# Mutating a minibinder against a Streptomyces VOC family protein

The target is a VOC family protein from an unclassified Streptomyces.

Target sequence: MAPSPDREPPFTALGRTVVLVADAEAALAFYRDVLGFAVLHDRTADGYRYLHIGLPGPTGQPAVGLWLMPAATARERDLIGRQCGGQPMLVLYTDDVRRTGTRLRASGVRVWNERVGDAGRSLHFADLYGNVIVAAQLTGS

Starting binder sequence: SEAEEFANNLFRLYRRKFRKAFRGPDDALRRLIRALRRLIEYYKRFLKNDNLTPDQRRAIRRIIKGFEEILRAAEREYRRRQ

Backbone model:
Amino acid sequence: MAPSPDREPPFTALGRTVVLVADAEAALAFYRDVLGFAVLHDRTADGYRYLHIGLPGPTGQPAVGLWLMPAATARERDLIGRQCGGQPMLVLYTDDVRRTGTRLRASGVRVWNERVGDAGRSLHFADLYGNVIVAAQLTGS
Amino acid sequence: SEAEEFANNLFRLYRRKFRKAFRGPDDALRRLIRALRRLIEYYKRFLKNDNLTPDQRRAIRRIIKGFEEILRAAEREYRRRQ
């Protein structure tokens, strides 16, 4: 029995969430070359560069990613590194958070707030601007 | 060590980027210069962290020194083209 159209969500996937950056190329250097993200899309249309990054996923599935968006106004520039007020901006999943922590430290990324709880294991780190990111290993992963 | 291995891999990557930019247009050099400046700034700030092991400190100093060498070469070439 096919589901009714009115019971399906009106969306099919999460696409991109925005990270405000000071300079797209410098941010890309950090996210790609230090954190290991891949470029999903990097095209210029009408003089505007659209730069999207993410983690590798199965072929044929929409990739969830980050839009590295240059701040255009003074208000936006003030938010760089602080767009979630010091709270985690992003949660990234890993199958081995202790190894993730070791690799982050080896790459010159500070790691803190390592936790073990009922939901799994996690740690905090920051990007080049100080945006807080959580790496999490869920129970059973 | 893993920190030393990362530093070596990152340095090799950026030497390759420099060789490509050296053969490329002015914008390729400008983009590389901006990336190097930001990463050097990041690593210099990180180096002031009191919790680093001696191995991590050595690896980070190696990255900074190598990147500064590449940056100087890229800046010289960019200036020569102007």

All structures and binding outcomes here are computed predictions, not measurements.

## Candidate 1: F46Y

Binder Phe46, in helix 2, rests against target Gly108, Val109 and Arg110. Tyrosine brings a predicted gain and becomes the running best. It keeps the same partners, so the hydroxyl's benefit is unclear; elsewhere, binder Glu2 gains a salt bridge to target Arg99.

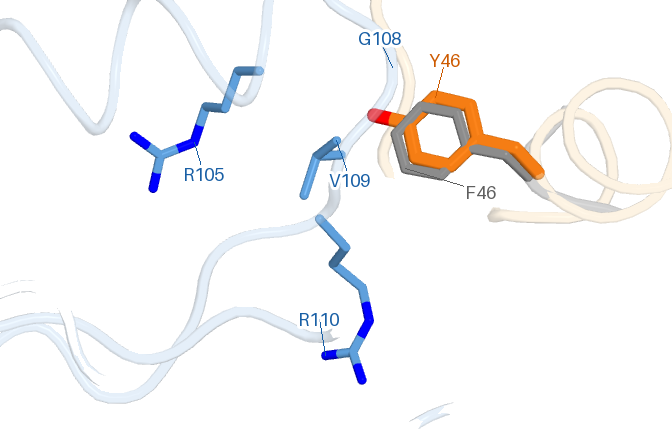
F46Y beside target Gly108, Val109 and Arg110, with the old side chain gray, the new one orange and target residues blue. Throughout, dashed lines are the polar contacts of just the one model drawn; the text follows the consensus of the predictions, so the two can differ.

## Candidate 2: R34K

Binder Arg34, in helix 2, lies against target Asp23 and forms a salt bridge with it. With lysine, predicted binding is about the same, and Arg34 stays. The bridge survives, suggesting that either positive side chain serves.

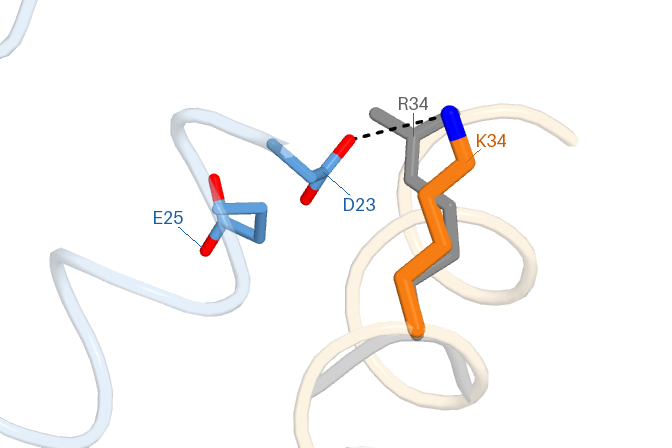
R34K near target Asp23 and Glu25.

## Candidate 3: F6V

In helix 1, binder Phe6 nestles against target Val34, Ala106 and Ser107. Valine causes a large predicted loss. It still meets Ala106 and Ser107 but misses Val34, probably being too short to span the patch.

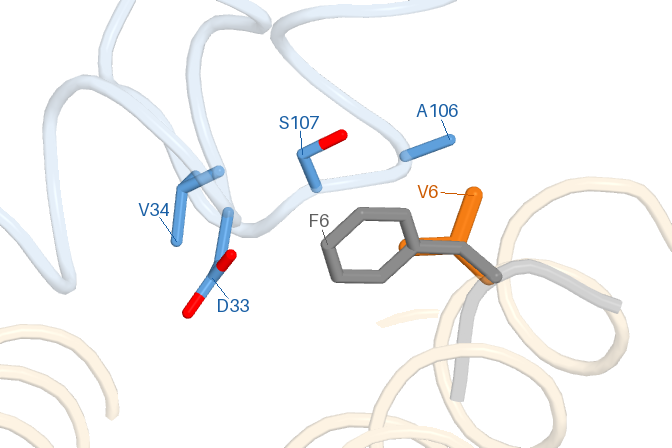
F6V with target Val34, Ala106 and Ser107.

## Candidate 4: E2D/L39V

Binder Glu2, in helix 1, pairs with target Arg99 and touches Ala106; binder Leu39, in helix 2, covers target Ala29 and Phe30. Shortening both gives a large predicted loss. The binder cannot be placed reliably. Lost hydrophobic packing is plausible, but neither mutation is tested alone.

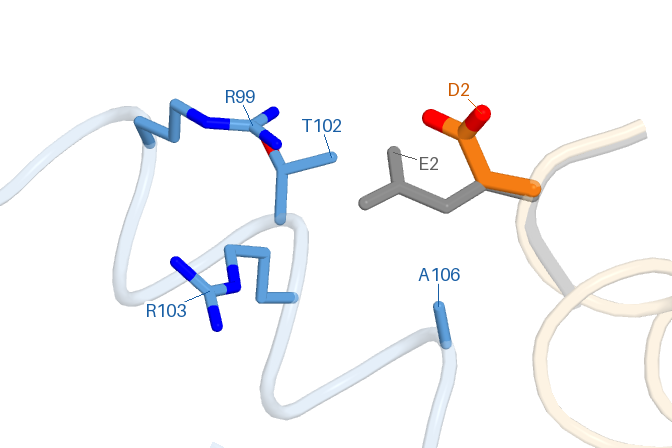
E2D overlaid on the earlier pose, near target Arg99 and Ala106.

## Candidate 5: F6I

Isoleucine replaces the binder's Phe6 ring, which meets target Val34, Ala106 and Ser107. The predicted loss is large, and no dependable binding arrangement emerges. Hydrophobicity alone seems insufficient: a branched side chain may not fit where a flat ring does.

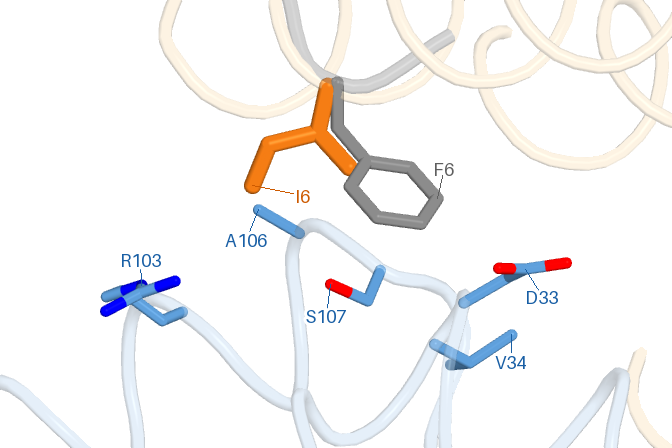
F6I among target Val34, Ala106 and Ser107.

## Candidate 6: L39Y

Binder Leu39, lying on target Ala29 and Phe30, becomes tyrosine. A large predicted loss follows, leaving the binder's placement uncertain. Either the added bulk or the polar hydroxyl could suit this nonpolar patch poorly.

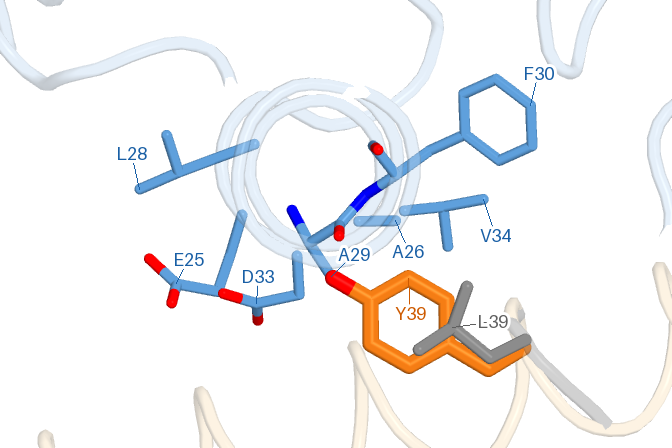
L39Y superimposed on the earlier pose, by target Ala29, Phe30 and Val34.

## Candidate 7: F11L/I60T

Binder Phe11, in helix 1, has no consistent target contact, and binder Ile60, in helix 3, only grazes target Gly108. Together the mutations yield a predicted gain, and both join the running best. Neither new residue holds a target contact, while binder Tyr46 leaves target Arg110 and binder Gln56 loses its hydrogen bond to target Arg105's backbone. These contacts do not explain the gain.

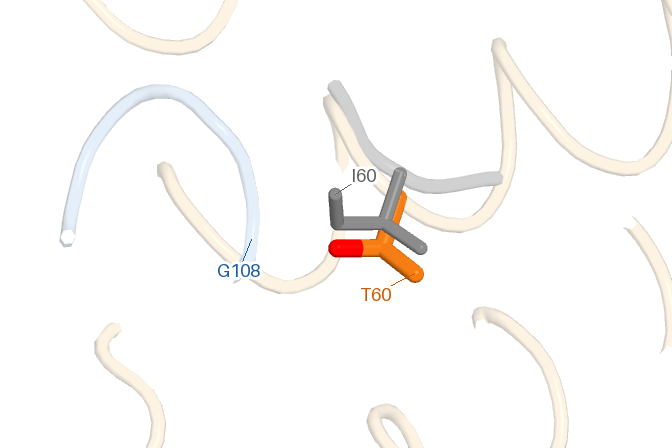
I60T near target Gly108.

## Candidate 8: E2A

Alanine removes the charge of binder Glu2, which bridges to target Arg99 and touches Ala106. The prediction hardly moves, so Glu2 remains. Alanine only brushes Ala106, suggesting that the salt bridge is dispensable.

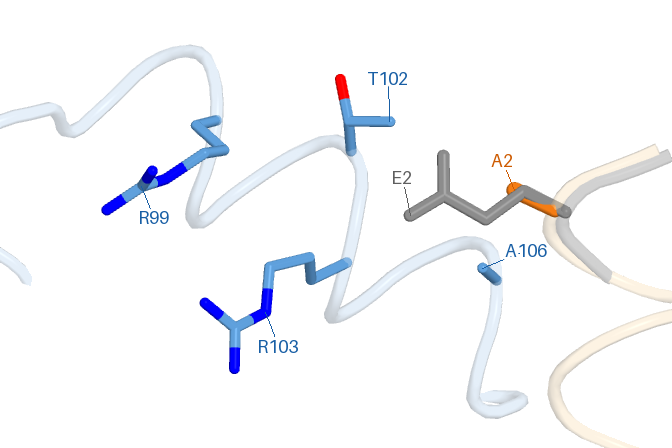
E2A beside target Arg99 and Ala106.

## Candidate 9: N51D

Binder Asn51 sits in a loop with no lasting target contact. Aspartate produces neither a predicted gain nor a loss and is not kept. It also finds no partner, which probably explains why the added charge matters little.

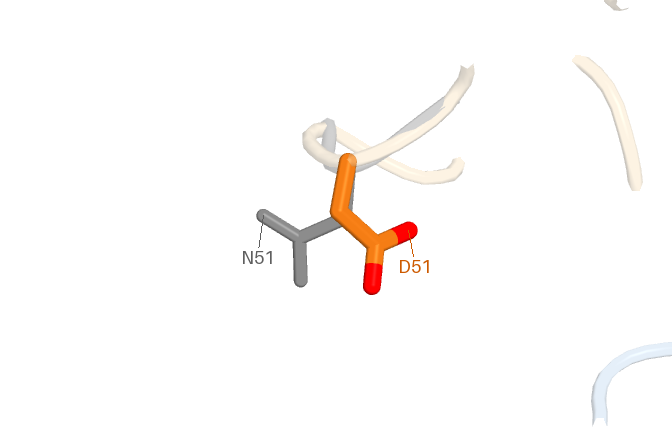
N51D, with no target residue close enough to draw.

## Candidate 10: E2Q

Glutamine neutralizes binder Glu2, the partner of target Arg99 and Ala106, while preserving its size. Predicted binding holds level, and the running best stands. Glutamine skims target Thr102, Arg103 and Ala106, again implying little need for the bridge.

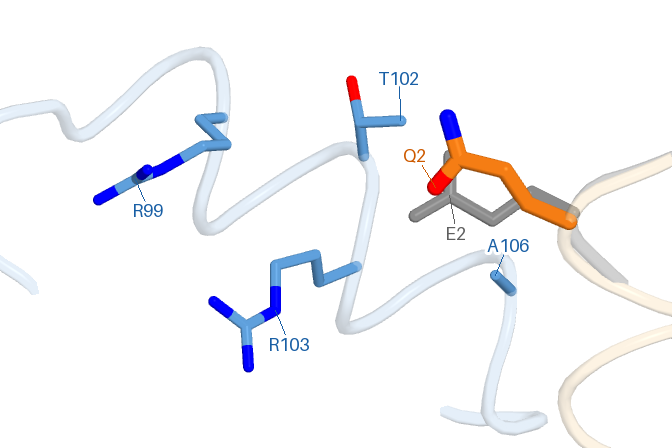
E2Q with target Arg99, Thr102, Arg103 and Ala106.

## Candidate 11: F6R

Binder Phe6, seated on target Val34, Ala106 and Ser107, becomes arginine. The result is a large predicted loss. Arginine keeps the latter two contacts but loses Val34 and approaches target Arg103, so poorer packing and charge repulsion may both contribute.

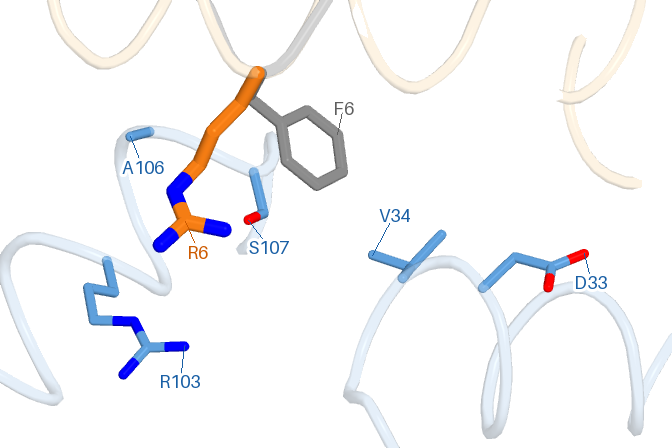
F6R near target Val34, Arg103, Ala106 and Ser107.

## Candidate 12: F6Y/R31N

Binder Phe6 contacts target Val34, Ala106 and Ser107, while binder Arg31, in helix 2, leans on target Glu25 near Arg49. This pair of mutations incurs a large predicted loss. Binder Tyr6 trades the Val34 contact for a hydrogen bond to target Asp33's backbone, and binder Asn31 still touches Glu25. Losing Val34 echoes F6V and F6R, though R31N may share responsibility.

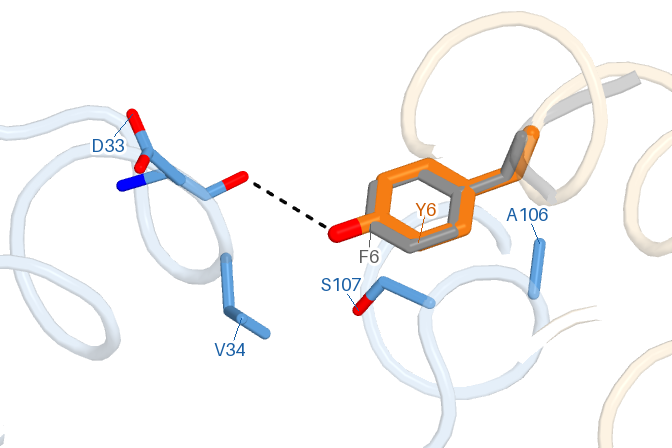
F6Y with target Asp33, Val34, Ala106 and Ser107.

## Candidate 13: Y46Q/N49R

Binder Tyr46 lies over target Gly108 and Val109, and binder loop residue Asn49 just reaches target Arg110. Predicted binding is essentially unchanged, and neither mutation is retained. Binder Gln46 makes only glancing contacts, and binder Tyr42 loses its hydrogen bond to Gly108's backbone. The new arginine settles against Arg110, possibly compensating.

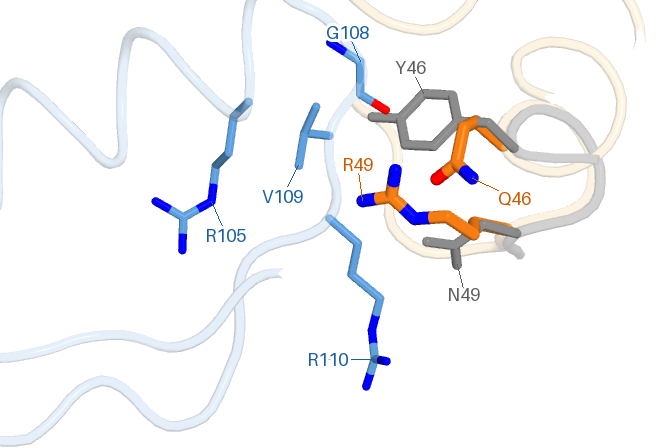
Y46Q/N49R beside target Gly108, Val109 and Arg110.

## Candidate 14: N49R/N51D

In the binder's loop, Asn49 grazes target Arg110, while Asn51 has no regular partner. Changing both leaves the prediction level and the running best intact. Binder Arg49 meets Arg110, where like charges may offset the packing, and binder Gln56 regains its bond to target Arg105's backbone.

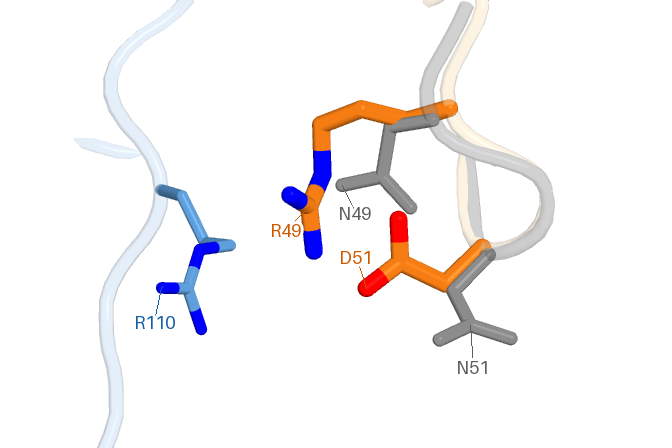
N49R/N51D near target Arg110.

## Candidate 15: R38G

Binder Arg38, in helix 2, touches target Ala26 and Leu128 and hydrogen-bonds to the latter's backbone. Removing the side chain delivers a predicted gain, and R38G is carried forward. Glycine scarcely reaches Ala26, but binder Arg45 now bonds to Leu128's backbone, and binder Arg34 gains packing against target Asp23 and Glu25. Removing bulk may let these neighbors settle better.

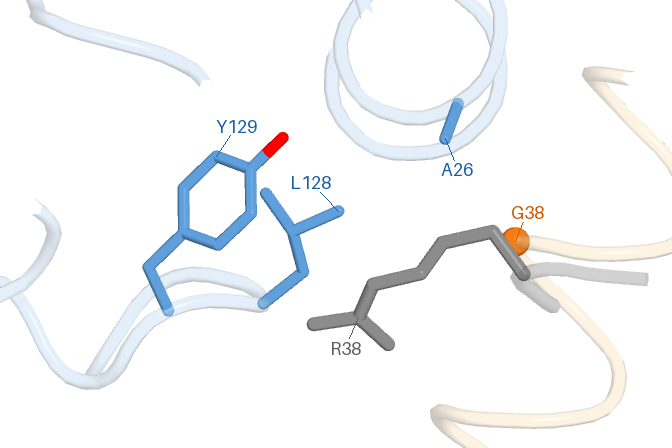
R38G with target Ala26, Leu128 and Tyr129.

## Candidate 16: L10P/L39R

Binder Leu10, in helix 1, rests on target Asp33, and binder Leu39 on target Ala29 and Phe30. This candidate suffers a large predicted loss, with no trustworthy placement. Proline may disrupt the helix, and arginine may bury a charge; their effects cannot be separated.

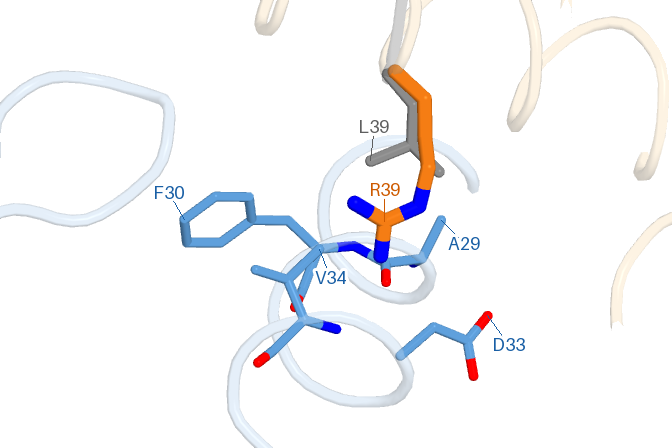
L39R laid onto the earlier pose, beside target Ala29 and Phe30.

## Candidate 17: R34M/A35I

Binder Arg34 bridges to target Asp23 and touches Glu25; its helix neighbor Ala35 lightly contacts target Glu25, Ala26 and Ala29. The prediction shows a large loss. Methionine holds no target contact, isoleucine presses against Glu25 and Ala29, and binder Arg31 loses its salt bridge to Glu25. Lost charge pairing, crowding or both could be responsible.

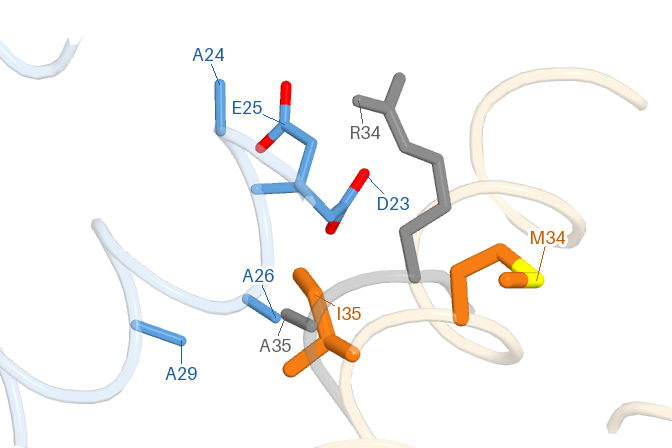
R34M/A35I near target Asp23, Glu25 and Ala29.

## Candidate 18: E2N/R31K

Binder Glu2 and Arg31 form salt bridges with target Arg99 and Glu25, respectively. No clear predicted change results, so both original residues stay. Asparagine brushes target Thr102 and Ala106, and lysine lies against Glu25 without a bridge. Neither bridge appears essential.

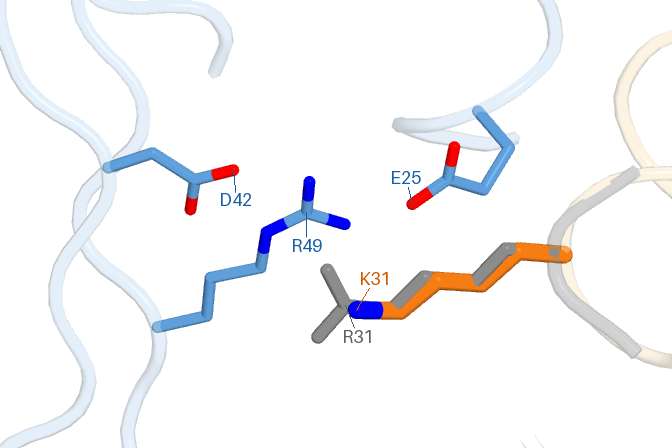
R31K among target Glu25, Asp42 and Arg49.

## Candidate 19: L39F

Phenylalanine replaces binder Leu39 on target Ala29 and Phe30. Predicted binding stays about even, and leucine is kept. The ring retains both contacts and adds target Val34, which binder Phe6 loses, perhaps an even trade. Its tolerance suggests that the hydroxyl was the difficulty in L39Y, although that mutation was made on an earlier design.

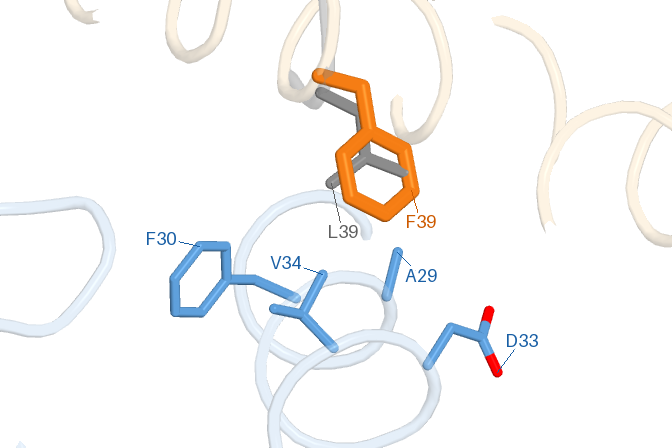
L39F with target Ala29, Phe30 and Val34.

## The final design

Candidate 15 is the overall best. It carries F11L/R38G/F46Y/I60T and shows a large predicted gain over the start, with a confidently modelled interface.

Final sequence: SEAEEFANNLLRLYRRKFRKAFRGPDDALRRLIRALRGLIEYYKRYLKNDNLTPDQRRATRRIIKGFEEILRAAEREYRRRQ

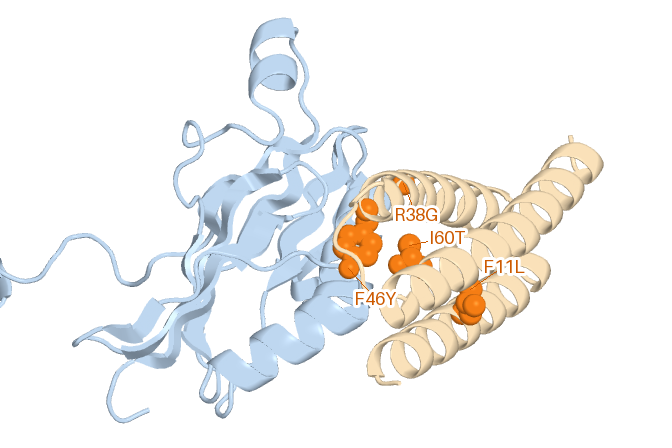
The final complex, with the target pale blue, the binder pale orange and side chains that differ from the start as orange spheres.

## What this target wants from a binder

The predictions favor two nonpolar anchors on the binder. Position 6 prefers phenylalanine, spanning target Val34, Ala106 and Ser107. Position 39 accepts leucine or phenylalanine against target Ala29 and Phe30.

Around them, the predictions favor arginine or lysine at binder position 34, facing target Asp23, and glycine over arginine at 38. Tyrosine outperforms phenylalanine at 46, although glutamine is tolerated alongside N49R. F11L/I60T helps as a pair, for unclear reasons. Binder Tyr14, Tyr42, Tyr43 and Arg45 supply modelled hydrogen bonds, but their importance is untested. Binder positions 2, 49 and 51 tolerate the substitutions tried.

The predictions argue against valine, isoleucine or arginine at binder position 6 and tyrosine at 39. They also disfavor E2D/L39V, F6Y/R31N, L10P/L39R and R34M/A35I, each of which alters an anchor or the charge facing target Asp23.